Q: The target is a TusA family sulfurtransferase from an unclassified Psychrobacter, and the binder is a nanobody. What surface does it cover?

Target sequence: MSLSAHTAPTDAQPWLAKLPTEITETLTAPIETFIDGRNLACPMPLLKTKVGLRTVNMGNMLYLLATDPNSQTDIQAFCRQSNLPLYQYTTPNDTTEGFVYHFFILKSQ

Starting nanobody: QVQLQESGGGLVQPGGSLRLSCAASGTDISFNIMGWYRQAPGKERELVASILSGSRTRYAESVEGRFTISRDNVKNTLYLQMNSLKPEDTAMYYCRDISYQSWGQGTQVTVSS

A: It covers a strand running from target Leu86 to Thr90 and the helical surfaces beside it, one carrying Glu22, Ile23 and Thr26, the other Gln72, Gln76 and Arg80. Numbering is sequential along each chain, with no antibody scheme. All structures and effects here come from a prediction model, and real binding may differ.

Q: What does S99T do? In the binder's CDR3, Ser99 hydrogen-bonds to the backbone of target Gln88 and Thr90.

A: The predicted effect is positive. Threonine keeps those bonds, adds another to Thr90 and rests against Gln88. Its extra methyl probably improves the fit while the hydroxyl stays available. This mutant becomes the template, the design that further changes build on.

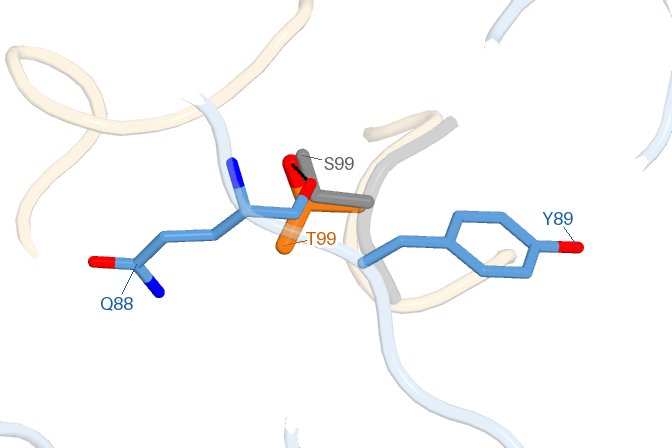
S99T beside target Gln88 and Tyr89, with the old side chain gray, the new one orange and target residues blue. In every panel, a dashed line is a polar contact in that particular model; only those that persist from model to model count as bonds in the text.

Q: What about S30E with R56I? Ser30 in CDR1 hydrogen-bonds to target Arg80, and Arg56 in CDR2 to target Thr28.

A: This mutant is expected to be a stronger binder and takes over as the template. Glu30 forms a salt bridge with Arg80 and Ile56 lies against target Thr26, although binder Arg96 loses its bridge to target Glu22. Either the charge pairing or the nonpolar contact could explain the gain.

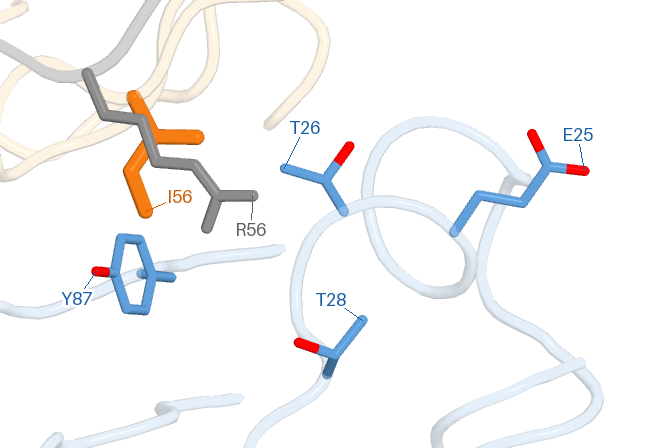
R56I near target Glu25, Thr26, Thr28 and Tyr87.

Q: How does L52Y with T99L fare? Leu52 in CDR2 touches target Thr26, Leu27 and Tyr87, while Thr99 bonds along the strand.

A: The predicted effect is strongly negative, and the template stays. The model cannot place this binder reliably, so there are no contacts to interpret. Leucine lacks threonine's hydroxyl and tyrosine needs more room than leucine, but either could be responsible.

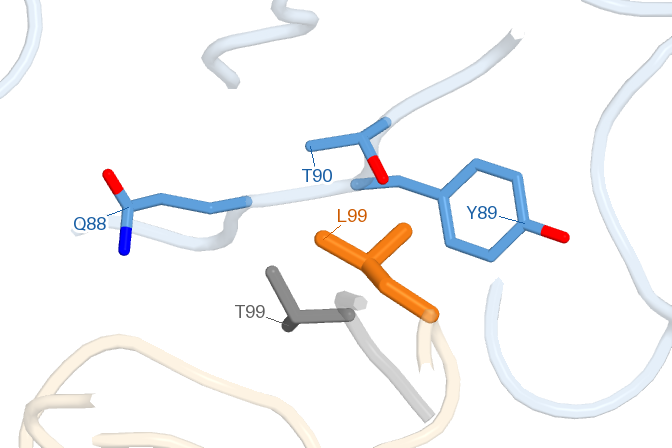
T99L laid onto the template's pose, with target Gln88, Tyr89 and Thr90.

Q: And N32R with I98S? Asn32 in CDR1 hydrogen-bonds to target Gln88, and Ile98 in CDR3 contacts target Glu22 and Tyr89.

A: A much weaker binder is expected, again without a dependable pose, so neither change is kept. Arginine may be too long for its site, or serine may give up useful nonpolar surface.

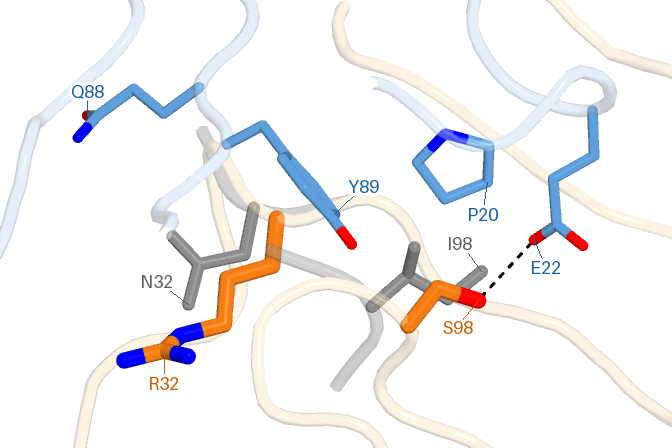
I98S and N32R, with target Pro20, Glu22, Gln88 and Tyr89.

Q: What happens with S53W? Ser53 in CDR2 sits against target Tyr87.

A: Here the predicted effect is positive, and this is the new template. The pose shifts, and Trp53 reaches target Ile23, Leu27, Tyr87, Gln88, Tyr89 and Phe104, with a hydrogen bond to the Gln88 backbone. The indole appears to fill a hydrophobic patch that serine cannot span. Binder Phe31 also gains a backbone bond to Gln88, and binder Asp28 a salt bridge to Arg80, while binder Asn32 and Tyr37 lose hydrogen bonds.

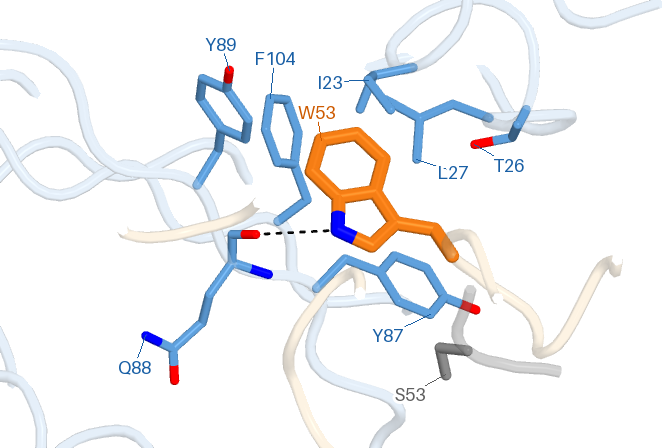
S53W with the old binder laid onto the new pose, among target Ile23, Leu27, Tyr87, Tyr89 and Phe104.

Q: What does F31L do? Phe31 in CDR1 lies against target Gln76, Arg80, Leu86 and Gln88, besides making that backbone bond.

A: The mutant is expected to be a far weaker binder, so Phe31 stays. Leucine reaches Gln76, Leu86 and Gln88 but misses Arg80 and the backbone bond. Binder Glu30 also loses its salt bridge. The broad ring probably holds this loop against both helix and strand.

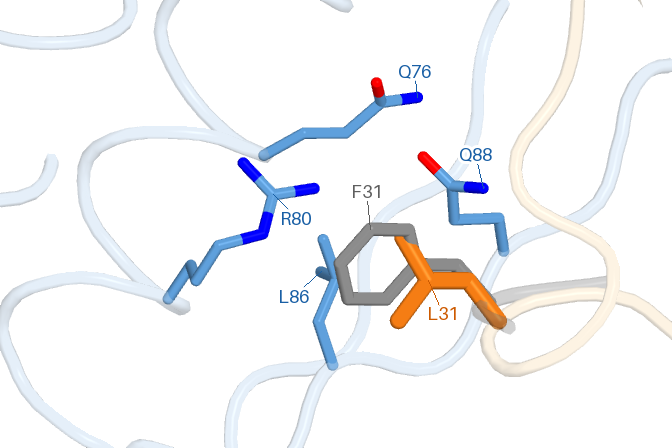
F31L with target Gln76, Arg80, Leu86 and Gln88.

Q: How about G54E? Gly54 in CDR2 only grazes target Tyr87.

A: Its predicted effect is large and negative, and it is dropped. Glutamate merely brushes target Pro85 and Tyr87, while binder Trp53 loses Gln88 and Tyr89. Glycine may allow a loop shape that seats the neighbouring tryptophan.

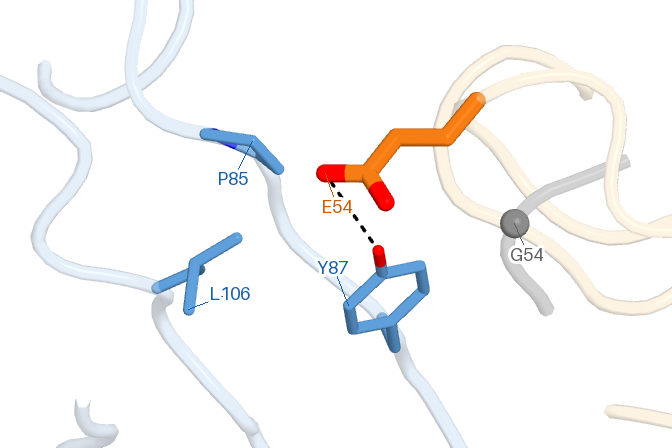
G54E near target Pro85, Tyr87 and Leu106.

Q: What of N32W with I33V? Asn32 now hardly meets target Gln88, and Ile33 in CDR1 contacts target Ile23 and Tyr89.

A: Expect a much weaker binder; the template is unchanged. Trp32 gains no real contact, the shorter Val33 keeps Ile23 but loses Tyr89, and binder Tyr100 loses its bond to Gln88. Unused bulk or lost reach could each contribute.

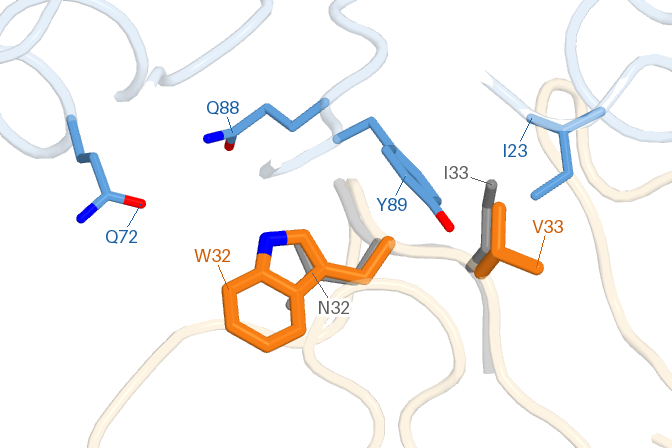
I33V and N32W, with target Ile23, Gln72, Gln88 and Tyr89.

Q: And L52Y together with G54E? In this template Leu52 touches target Thr26, and Gly54 skims target Tyr87.

A: The predicted effect is sharply negative, so both are left out. Tyr52 reaches Thr26 and Tyr87, but the pose moves, Glu54 finds no lasting partner and binder Trp53 leaves target Ile23. G54E already carries a large penalty alone, so this says little about tyrosine.

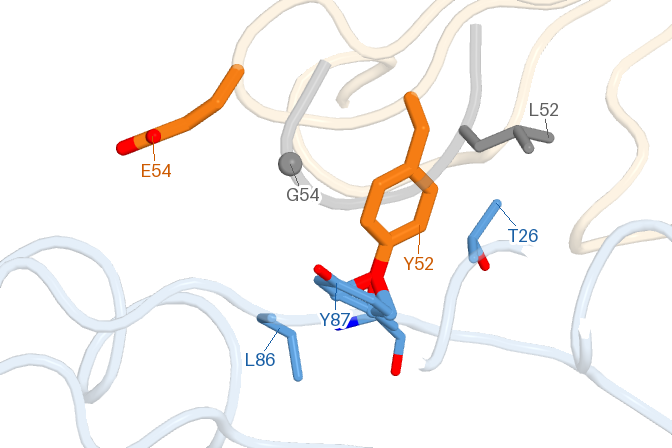
L52Y and G54E with the old binder laid onto the new pose, near target Thr26, Leu86 and Tyr87.

Q: What about L52R with T99Y? Leu52 rests on target Thr26, and Thr99 lies along target Gln88 to Thr90.

A: This pair is expected to make a far weaker binder and is discarded. No trustworthy pose emerges. A charge at 52 or a large ring against the strand might disrupt the fit, but the two cannot be separated.

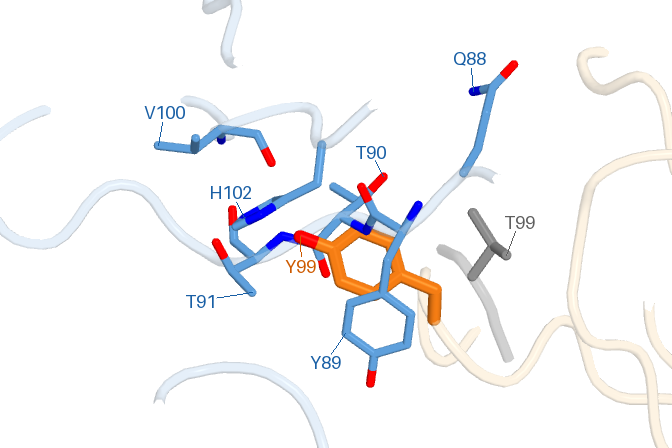
T99Y laid onto the template's pose, with target Gln88 through Thr91, Val100 and His102.

Q: What does L52K do alone, at that same contact with target Thr26?

A: The predicted effect is strongly negative, and Leu52 remains. Lysine keeps Thr26 and adds a hydrogen bond to the target's Glu22 backbone, yet binder Trp53 loses Tyr89. A charge beside the hydrophobic patch may cost more than the bond repays.

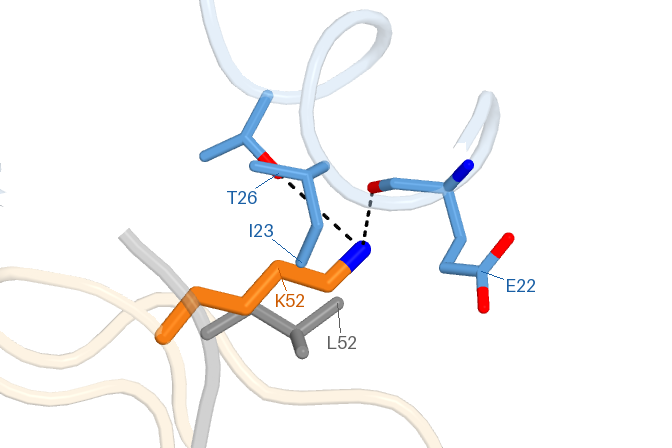
L52K with target Glu22, Ile23 and Thr26.

Q: How does G54V fare, replacing the glycine that brushes target Tyr87?

A: A much weaker binder is expected, so it is not kept. Valine makes no stable contact, and binder Trp53 loses target Ile23 and Leu27. Since an uncharged residue also disturbs the tryptophan, loop geometry seems a likelier cause than charge.

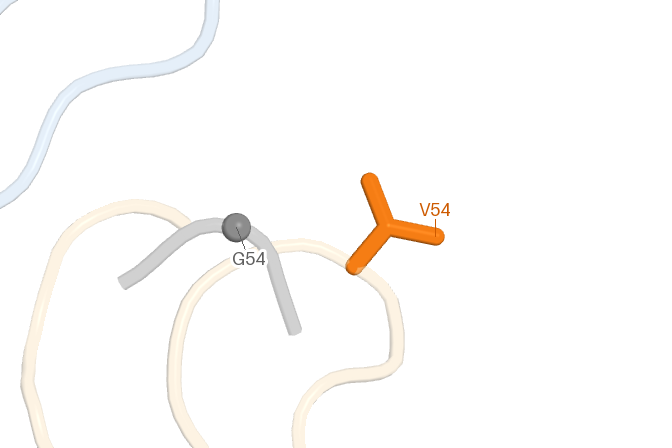
G54V with the old binder laid onto the new pose, and no target residue near enough to draw.

Q: And E30D? Glu30 holds a salt bridge with target Arg80.

A: The predicted effect is negative and large, leaving Glu30 in place. Aspartate has no persistent contact with the target. It carries the same charge but is one methylene shorter, which probably puts Arg80 out of reach.

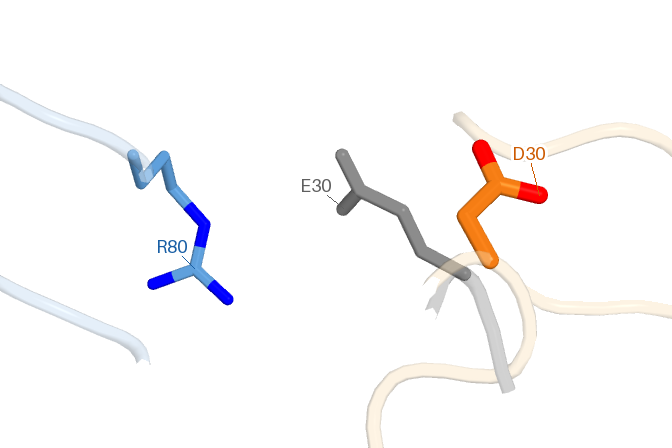
E30D beside target Arg80.

Q: What about I56Q with I98L? Ile56 contacts target Thr26, and Ile98 now only skims target Tyr89.

A: The predicted effect is about neutral, and the template stays. Gln56 keeps the Thr26 contact and bonds to its backbone, while Leu98 remains peripheral. Both sites seem to tolerate these changes, unless opposing effects cancel.

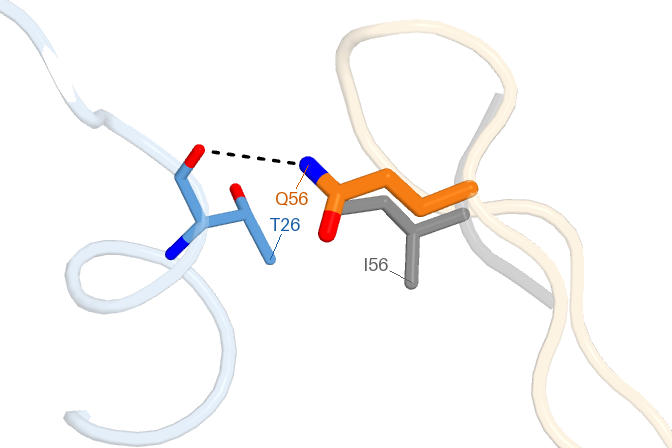
I56Q beside target Thr26.

Q: What does Y100H do? Tyr100 in CDR3 hydrogen-bonds to target Gln72 and Gln88 and lies against Gln72, Thr90 and the target's Tyr101.

A: It is expected to bind about as well as the template, which is retained. Histidine keeps the Gln72 bond and the Thr90 contact but loses the rest. A smaller polar ring apparently suffices here.

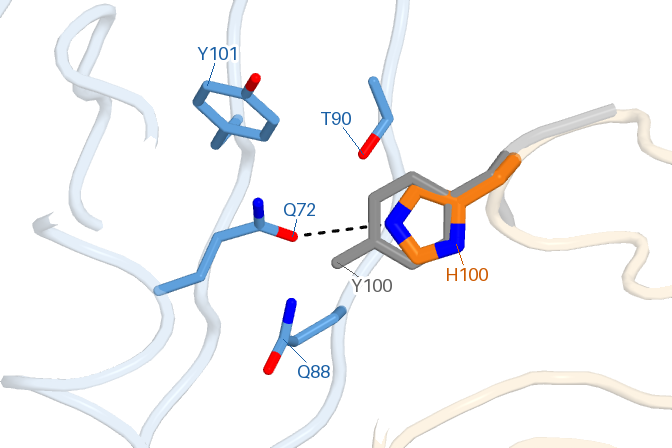
Y100H with target Gln72, Gln88, Thr90 and Tyr101.

Q: And W53Y? Trp53 spans the patch from target Ile23 and Leu27 to Tyr89 and Phe104, and bonds to the Gln88 backbone.

A: This mutant is expected to be a weaker binder, so Trp53 stays. The pose shifts, tyrosine touches only target Pro85 and Tyr87, and binder Phe31 loses its hold on Gln88. The indole's width and its NH donor probably matter beyond aromatic character alone.

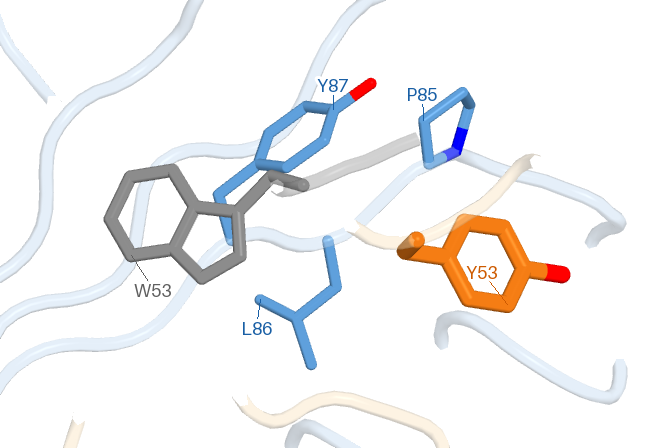
W53Y with the old binder laid onto the new pose, near target Pro85, Leu86 and Tyr87.

Q: How about G54Y, where the glycine makes only glancing contact with target Tyr87?

A: The predicted effect is heavily negative, and glycine is kept. Tyr54 does contact target Pro85 and Tyr87 and bonds to the Leu86 backbone, but binder Trp53 loses Tyr89 and Phe104. As with glutamate and valine, the side chain seems to come at the tryptophan's expense.

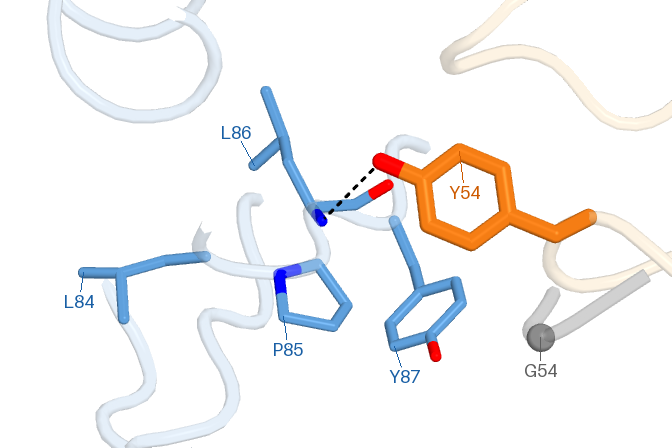
G54Y with the old binder laid onto the new pose, near target Leu84 through Tyr87.

Q: What happens with I33K? Ile33 sits against target Ile23 and Tyr89.

A: A far weaker binder is expected, and the change is rejected. The model finds no convincing placement. A likely reason is that lysine brings a charge into a largely nonpolar contact.

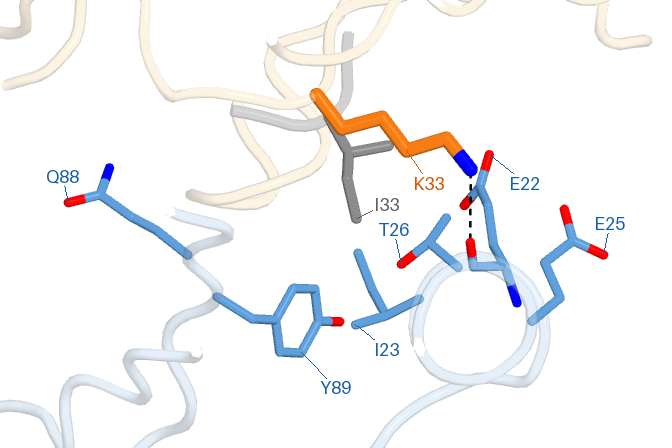
I33K near target Glu22, Ile23, Thr26 and Tyr89.

Q: Which design comes out best overall?

A: The template carrying S30E, S53W, R56I and S99T. It is expected to be a much stronger binder than the starting nanobody, and its interface is predicted with confidence.

Final sequence: QVQLQESGGGLVQPGGSLRLSCAASGTDIEFNIMGWYRQAPGKERELVASILWGSITRYAESVEGRFTISRDNVKNTLYLQMNSLKPEDTAMYYCRDITYQSWGQGTQVTVSS

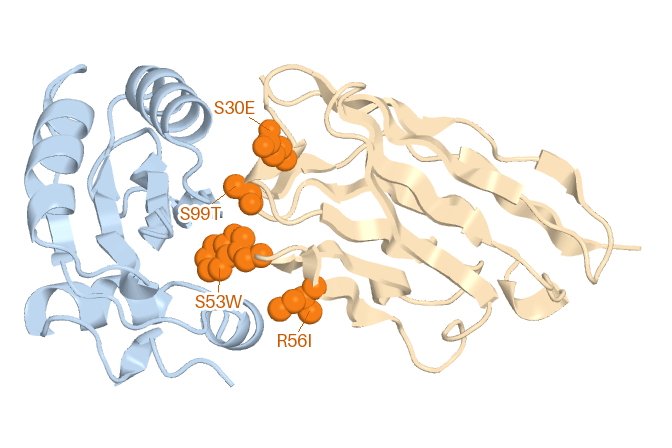
The whole final complex, with the target pale blue, the binder pale orange and the changed side chains as orange spheres.

Q: What does this target want from a binder?

A: The predictions favor tryptophan at binder position 53, filling the patch around target Ile23, Leu27, Tyr87, Tyr89 and Phe104, supported by nonpolar Ile33 and Leu52 and with glycine at 54. Near target Arg80, they favor phenylalanine at 31 and an acid with glutamate's reach at 30, alongside Asp28. Along the strand, they favor threonine at 99, combining backbone hydrogen bonds with a close fit. Binder positions 56, 98 and 100 appear more forgiving.

They argue against lysine at 33 or 52, smaller residues at 30, 31 or 53, and replacing Gly54. Even an added hydrogen bond is predicted to be a poor trade when it loosens the tryptophan's fit.